Interviewer: The target is a carrier domain-containing protein from Gammaproteobacteria: MKYLKLVLYSVLAITYSNFVWANSCDAVDDKVLDAMAKTLDVRVDEIAIDKTFYAQNFDTDVLDLITVVVDIEEAIGVELKDEDVVDPVVYFDEEEFKPKIKNKVTVREFQEIVHKACANSLH

The starting nanobody, numbered sequentially along its chain, is: QVQLVESGGGLVQAGDSLRLACAASGITSSIQAMGWFRQAPGKEREYIARISWDNGRTYYADSVKGRYTISRDNAKNTAYLQMNSLKPEDTANYYCAARKRRGRNRDPEYFDYWGQGTQVTVSS

Computed backbone of the complex, before any changes:
Amino acid sequence: MKYLKLVLYSVLAITYSNFVWANSCDAVDDKVLDAMAKTLDVRVDEIAIDKTFYAQNFDTDVLDLITVVVDIEEAIGVELKDEDVVDPVVYFDEEEFKPKIKNKVTVREFQEIVHKACANSLH
Amino acid sequence: QVQLVESGGGLVQAGDSLRLACAASGITSSIQAMGWFRQAPGKEREYIARISWDNGRTYYADSVKGRYTISRDNAKNTAYLQMNSLKPEDTANYYCAARKRRGRNRDPEYFDYWGQGTQVTVSS
Repeated sequence: MKYLKLVLYSVLAITYSNFVWANSCDAVDDKVLDAMAKTLDVRVDEIAIDKTFYAQNFDTDVLDLITVVVDIEEAIGVELKDEDVVDPVVYFDEEEFKPKIKNKVTVREFQEIVHKACANSLH
Repeated sequence: QVQLVESGGGLVQAGDSLRLACAASGITSSIQAMGWFRQAPGKEREYIARISWDNGRTYYADSVKGRYTISRDNAKNTAYLQMNSLKPEDTANYYCAARKRRGRNRDPEYFDYWGQGTQVTVSS
């Protein structure tokens, strides 16, 4: 009984730890959508993940992106590096002399970028 | 480099309105956002509102939401703070601030440039 009780506690701890760990980075996709919906003042169901930010008329600027990233960090409990989450999706437009979000980045691609950045932050 | 000059402060009565203006000069093409802060005597500086320069998206602190409106005139490089239904608790020195586009700080409430402030006093 003592041995079986220790095994049950270990399984529960491992399962709980794996569940919490998976929710930290596996739940990123939903937390990205929640943060986007909050900053852009839209409902989550209005966000099409296979479309770019521009194709959905979100009128998203780089400050909106930074705000979304900060909200994601708070939701997942880790800090994300700018080179992992901002630099891949932002370029400097020399004609308008300002930073802009890349035209071709879809919401799904942004979710993938954040997920990779989350995984990098844990290792 | 950006210079900021606030105007429109003064003494008013509770329930009155005031409109503050913040005129930016210098390298104004570098402005990403403008914001307003306030500081009452003996208190820490409080973030009030922000407006994004390119898309006009606004953010408000809960303490002023519904009573204050931030707006911008990009052609005049000027931000405005319309303050309605003023209360004695709104008495403070009000600071304009500007955030530059290539700043290193990821805090959305971080600002690079600051004005000198304009006093708003609301009497009972």

Designer: All structures and binding effects here are predicted, not measured.

Interviewer: What is your estimate of how R99T+R101K, in CDR3, affects binding?

Designer: It weakens it greatly, by this estimate. In the starting design, our first reference, Arg99 rests against the target's Leu63, and Arg101 against its Lys98 and Pro99. The mutant cannot be placed reliably, and either substitution could be responsible.

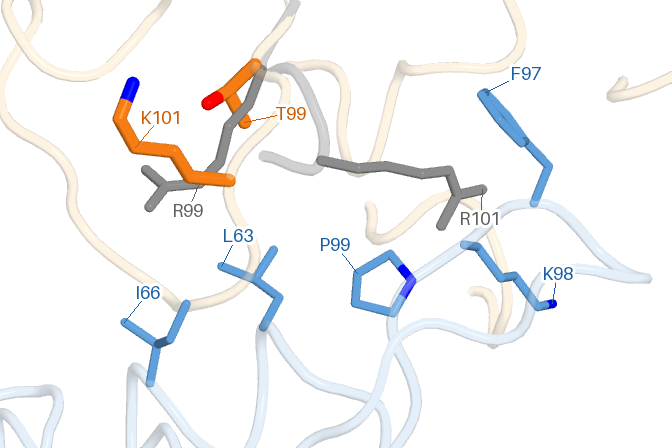
R99T+R101K overlaid on the reference near target Leu63, Lys98 and Pro99, with old side chains gray, new ones orange and target residues blue. Throughout, dashed lines are the polar contacts of just the one model drawn; the text goes by what most predictions agree on, which may be fewer bonds.

Interviewer: Does A33R+R106S give the target a stronger partner?

Designer: No, a far weaker one is predicted, with no dependable binding position. Ala33 in CDR1 only grazes the target's Leu63, while Arg106 in CDR3 forms salt bridges with its Glu73 and Asp82 and hydrogen-bonds to its Leu80 backbone. Serine lacks that charge and reach, though Arg33 may also contribute.

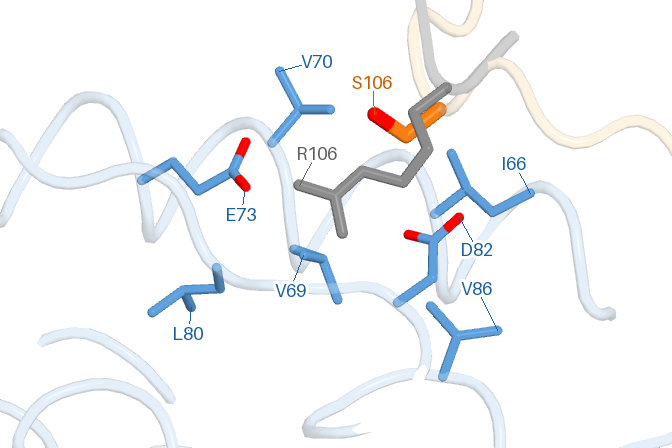
R106S overlaid on the reference near target Glu73, Leu80 and Asp82.

Interviewer: Would you expect R106D to destabilise the complex?

Designer: Yes, likely severely, and no convincing arrangement emerges. Aspartate brings negative charge to where arginine pairs with the target's Glu73 and Asp82, presumably turning attraction into repulsion.

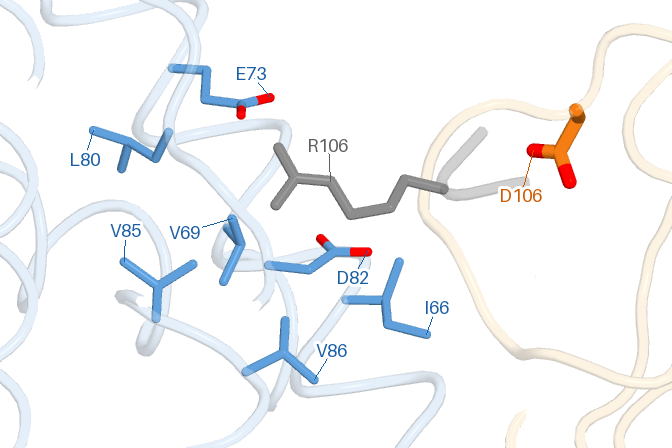
R106D overlaid on the reference near target Glu73 and Asp82.

Interviewer: How do you estimate A33M+R57S changes binding?

Designer: It weakens it sharply, by this estimate, leaving the docking uncertain. Arg57 in CDR2 lies against the target's Leu40, pairs with its Asp64, and hydrogen-bonds to the loop backbone at Phe58 and Asp59. Serine can hardly span all that, but methionine could also crowd position 33.

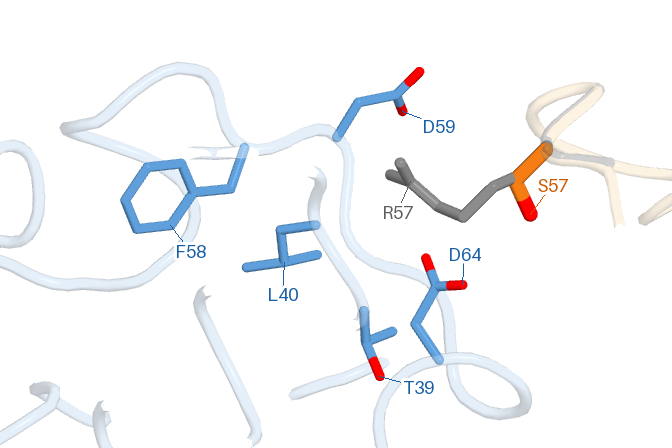
R57S overlaid on the reference near target Leu40, Phe58, Asp59 and Asp64.

Interviewer: Does Y59W+R102Y make a stronger partner?

Designer: Yes, a stronger one is predicted, and it becomes the reference. In CDR3, Arg102 has no lasting contact, whereas Tyr102 sits against the target's Pro99, a good surface for an aromatic ring. In CDR2, Tyr59 skims the target's Thr39, Asp64 and Thr67, and Trp59 makes no persistent contact. Tyr102 is the more visible explanation, but neither substitution is isolated.

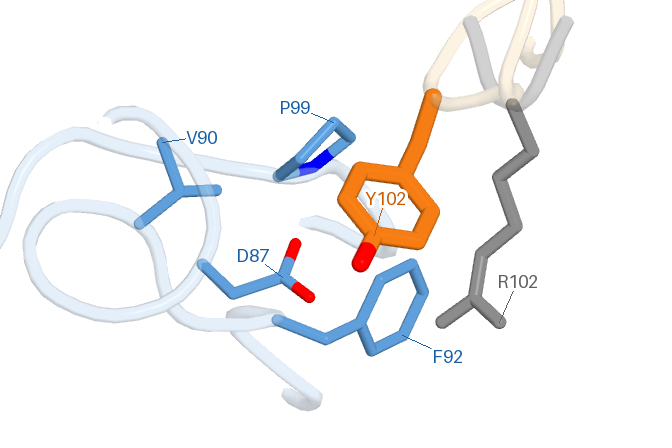
R102Y near target Phe92 and Pro99.

Interviewer: Would N55S, in CDR2, destabilise the complex?

Designer: Yes, likely by a lot. Asn55 hydrogen-bonds to the target's Asp61, Asp64 and Asp59 backbone. Ser55 still touches Asp59 and bonds to Asp61, but misses Asp64. The binder's Ser52 also loses its bond to Asp61. A new salt bridge from binder Arg104 to target Asp82 apparently cannot compensate.

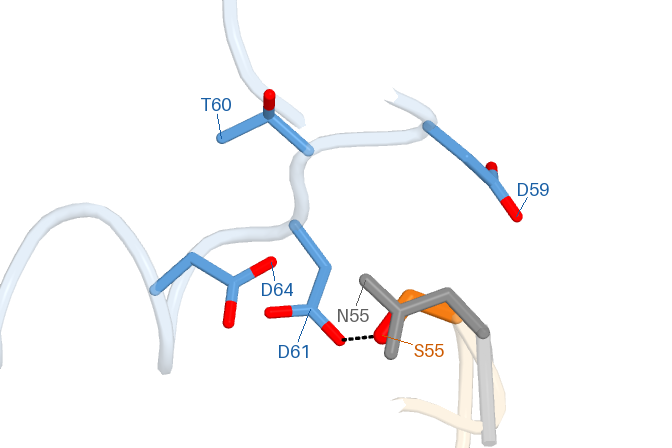
N55S near target Asp59, Asp61 and Asp64.

Interviewer: What is your estimate for Q32L+S52R?

Designer: Much weaker binding, by this estimate, with no trustworthy placement. Gln32 in CDR1 leans on the target's Leu63, and Ser52 in CDR2 hydrogen-bonds to its Asp61. Arginine suits that charge but may be too bulky, and Leu32 could share the blame.

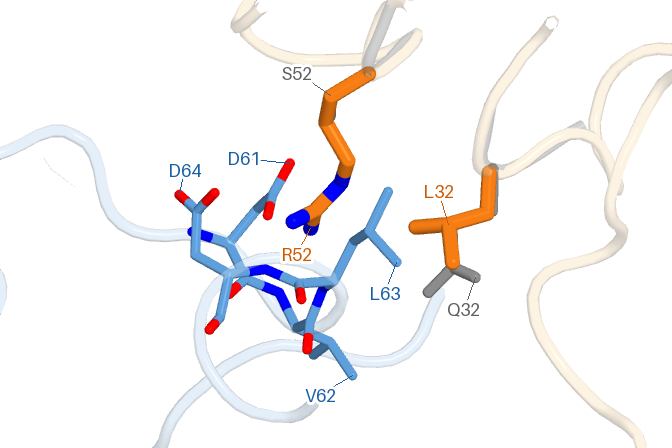
Q32L+S52R overlaid on the reference near target Asp61 and Leu63.

Interviewer: Does R101T give a stronger partner?

Designer: No, a roughly equivalent one is predicted, so the reference stays. Arg101 touches the target's Lys98 and Pro99, but puts positive charge beside that lysine. Thr101 gives up both contact and repulsion, which may cancel. This tolerance casts some suspicion on R99T in the first mutant.

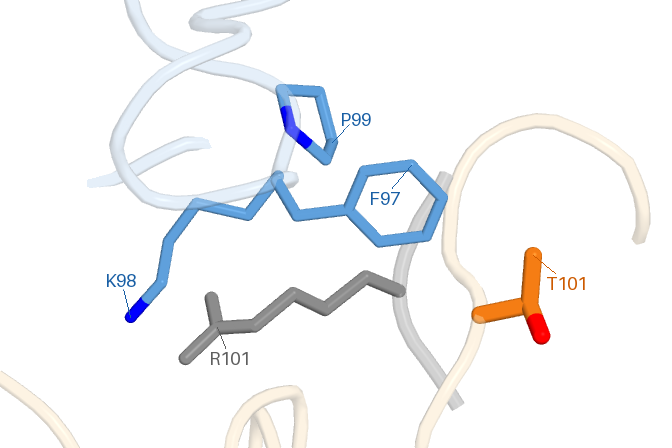
R101T near target Lys98 and Pro99.

Interviewer: Would you expect S52N to destabilise the complex?

Designer: No, it is likely stabilised, and this becomes the reference. Ser52 bonds only to the target's Asp61. Asn52 hydrogen-bonds to Asp61 and Asp64 and nestles against Asp61 and Leu63. The longer amide seems to fit this acidic spot, even though the binder's Asn55 loses its bond to Asp61.

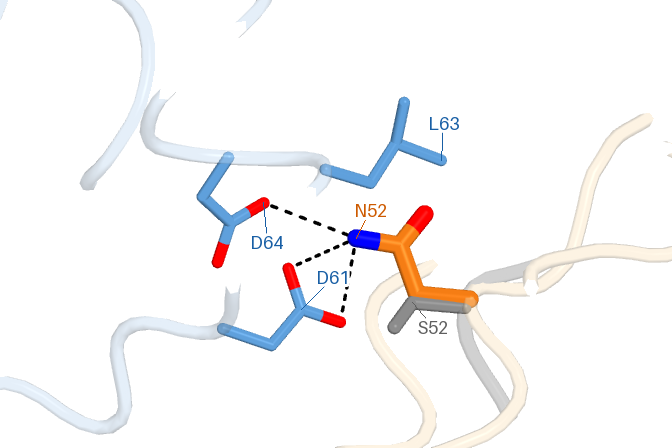
S52N near target Asp61, Leu63 and Asp64.

Interviewer: How do you estimate R57K+Y102W affects binding?

Designer: It weakens it greatly, by this estimate, and the mutant has no reliable position. Lysine keeps Arg57's charge but lacks the branched tip that can engage the target's Asp64 and Asp59 backbone together. Tryptophan may fit poorly where Tyr102 meets the target's Phe92 and Pro99. Either could explain it.

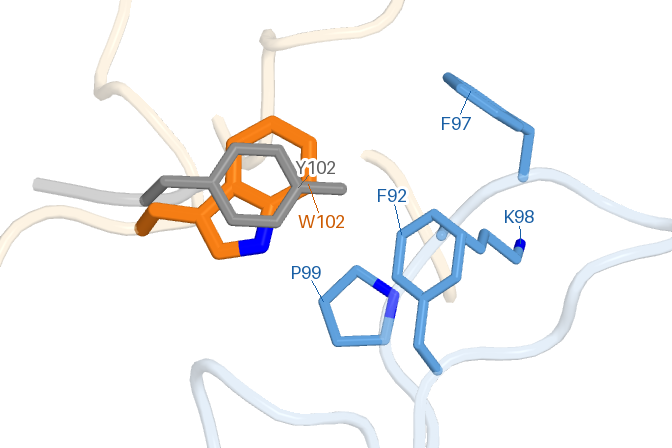
Y102W overlaid on the reference near target Phe92 and Pro99.

Interviewer: Is D54Q+N55K, in CDR2, a stronger partner?

Designer: No, a far weaker one is predicted, without a credible docking. Glutamine cannot keep Asp54's salt bridge to the target's Lys98, and lysine may be too long for Asn55's bonds to its Asp59 backbone and Asp64. Adding positive charge near acidic residues seems insufficient.

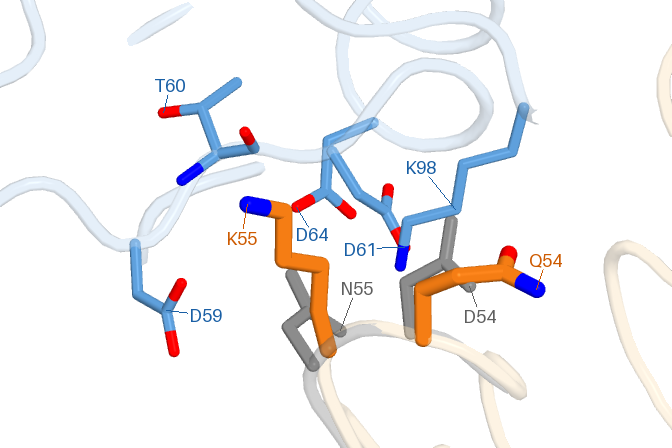
D54Q+N55K overlaid on the reference near target Asp59, Asp61, Asp64 and Lys98.

Interviewer: Would R106F destabilise the complex?

Designer: Yes, it is likely destabilised. Phe106 settles against the target's Ile66, Asp82 and Val86, but forfeits the salt bridges to Glu73 and Asp82 and the bond to Leu80. Hydrophobic contact appears only a partial substitute.

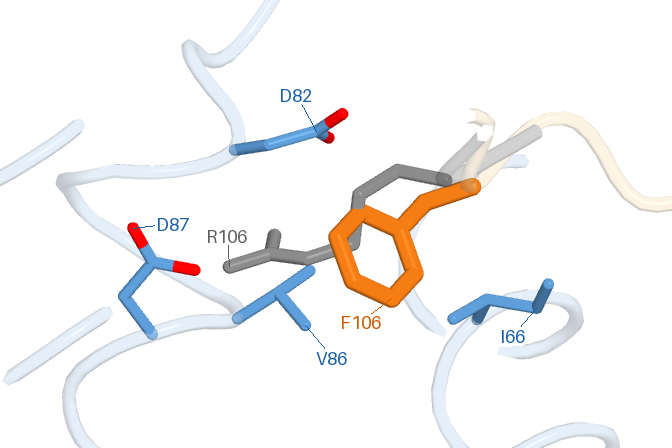
R106F near target Ile66, Asp82 and Val86, with the reference overlaid on the mutant.

Interviewer: What is your estimate for Y102V+P108F, both in CDR3?

Designer: Much weaker binding, by this estimate. Val102 keeps the target's Pro99 and trades Phe92 for Val62 and Ile66. Pro108 rests on the target's helix at Thr67 and Val70, while Phe108 keeps only Val70. The binder's Asn52 and Asn55 also stop packing against Asp61. Losing proline's rigidity may matter, but the effects cannot be separated.

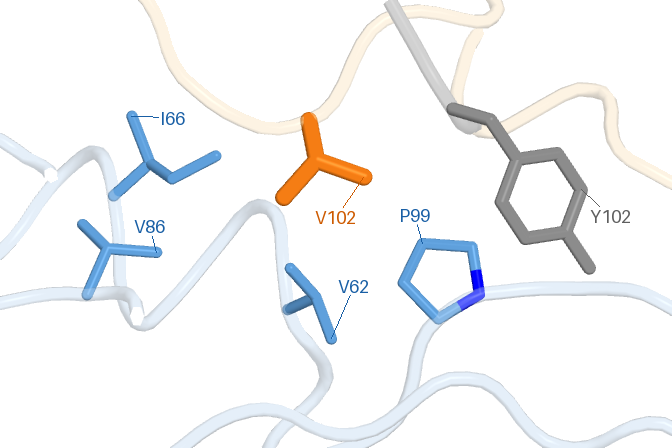
Y102V near target Val62, Ile66 and Pro99, with the reference overlaid on the mutant.

Interviewer: Does R106V+P108A give a stronger partner?

Designer: No, a far weaker one is predicted, with its placement unresolved. Valine cannot supply Arg106's salt bridges, and alanine offers less surface than Pro108 to the target's Thr67 and Val70, so CDR3 probably loses much of its hold.

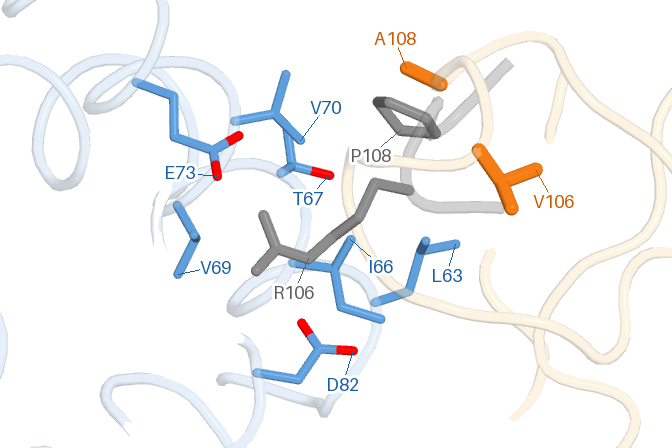
R106V+P108A overlaid on the reference near target Thr67, Val70, Glu73 and Asp82.

Interviewer: Would you expect N55S+K100N to destabilise the complex?

Designer: No, it is likely stabilised, and this becomes the reference. Ser55 gives up Asn55's bonds to the target's Asp64 and Asp59 backbone, but packs against Asp59 and bonds to Asp61 through side chain and backbone. Neither Lys100 nor Asn100, in CDR3, holds a target contact.

Interviewer: Why does N55S fare differently this time?

Designer: Asn52 now covers the target's Asp64, which may free position 55 to concentrate on Asp61. K100N could also help indirectly, so serine cannot take sole credit.

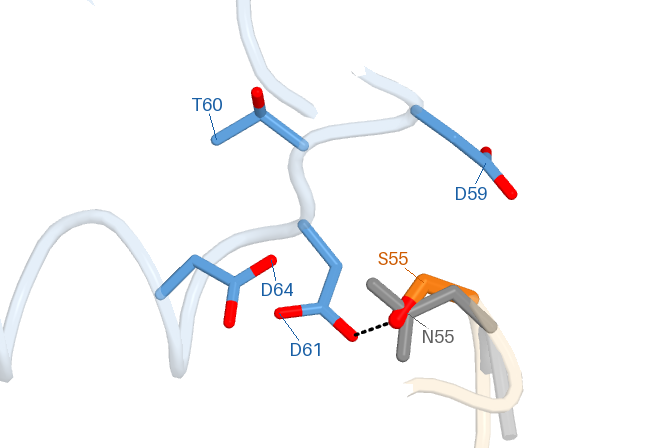
N55S near target Asp59, Asp61 and Asp64.

Interviewer: How do you estimate D54E+P108R changes binding?

Designer: It weakens it greatly, by this estimate. Glu54 keeps the salt bridge to the target's Lys98 but brings like charge near its Asp61. Arg108 gains salt bridges to the target's Asp71 and Glu74 while losing Thr67. Repulsion or a looser loop may outweigh the gains, though the contacts do not settle it.

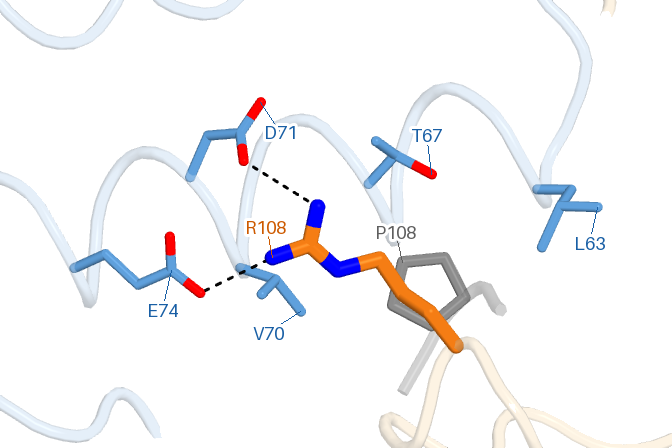
P108R near target Thr67, Val70, Asp71 and Glu74.

Interviewer: Does F111W, in CDR3, give a stronger partner?

Designer: No, a weaker one is predicted. Neither ring stays in contact with the target, so the larger one may shift the loop. Arg106 gains contact with the target's Ile66 and Val70, but Arg99 leaves Leu63, Tyr102 leaves Pro99 and Pro108 leaves Thr67.

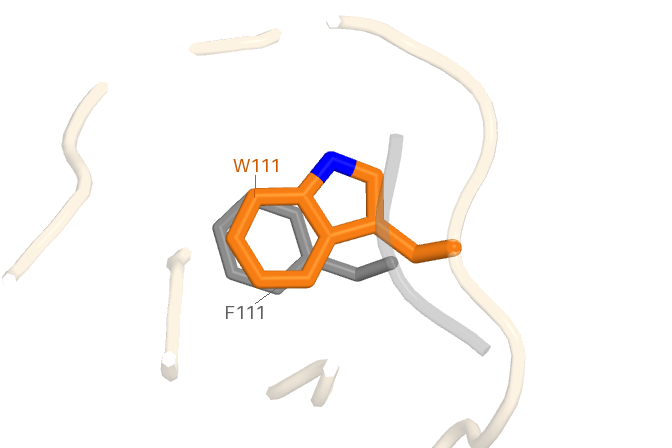
F111W, with no target residue close enough to be drawn.

Interviewer: Which design comes out best overall?

Designer: The one carrying S52N+N55S+Y59W+K100N+R102Y, predicted to bind far better than the start, with a confidently modelled interface: QVQLVESGGGLVQAGDSLRLACAASGITSSIQAMGWFRQAPGKEREYIARINWDSGRTWYADSVKGRYTISRDNAKNTAYLQMNSLKPEDTANYYCAARNRYGRNRDPEYFDYWGQGTQVTVSS

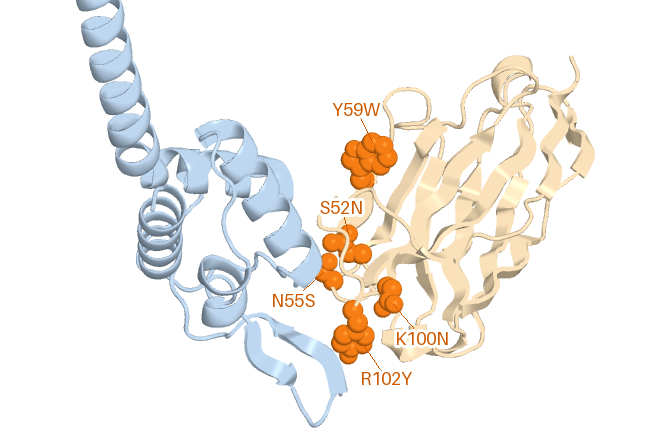
The final complex, with the target pale blue, the binder pale orange and side chains that differ from the start as orange spheres.

Interviewer: What does this target want from a binder?

Designer: The predictions favor arginines at two acidic sites: Arg106 at the target's Glu73 and Asp82, and Arg57 at its Asp64 and nearby backbone, although position 57 never changes alone. Around the target's Asp61 and Asp64 they favor compact hydrogen-bonding side chains, Asn52 together with Ser55, with Asp54 facing the target's Lys98.

The best design also keeps Gln32 and Arg99 on the target's Leu63, Tyr102 on its Pro99, and Pro108 on its Thr67 and Val70. Position 101 appears more forgiving.

The predictions argue against removing or reversing the charge at 106, enlarging 111, or introducing Ser55 alone beside Ser52. Less directly, they discourage long side chains at 52 and 55 and replacing Pro108, even for extra salt bridges.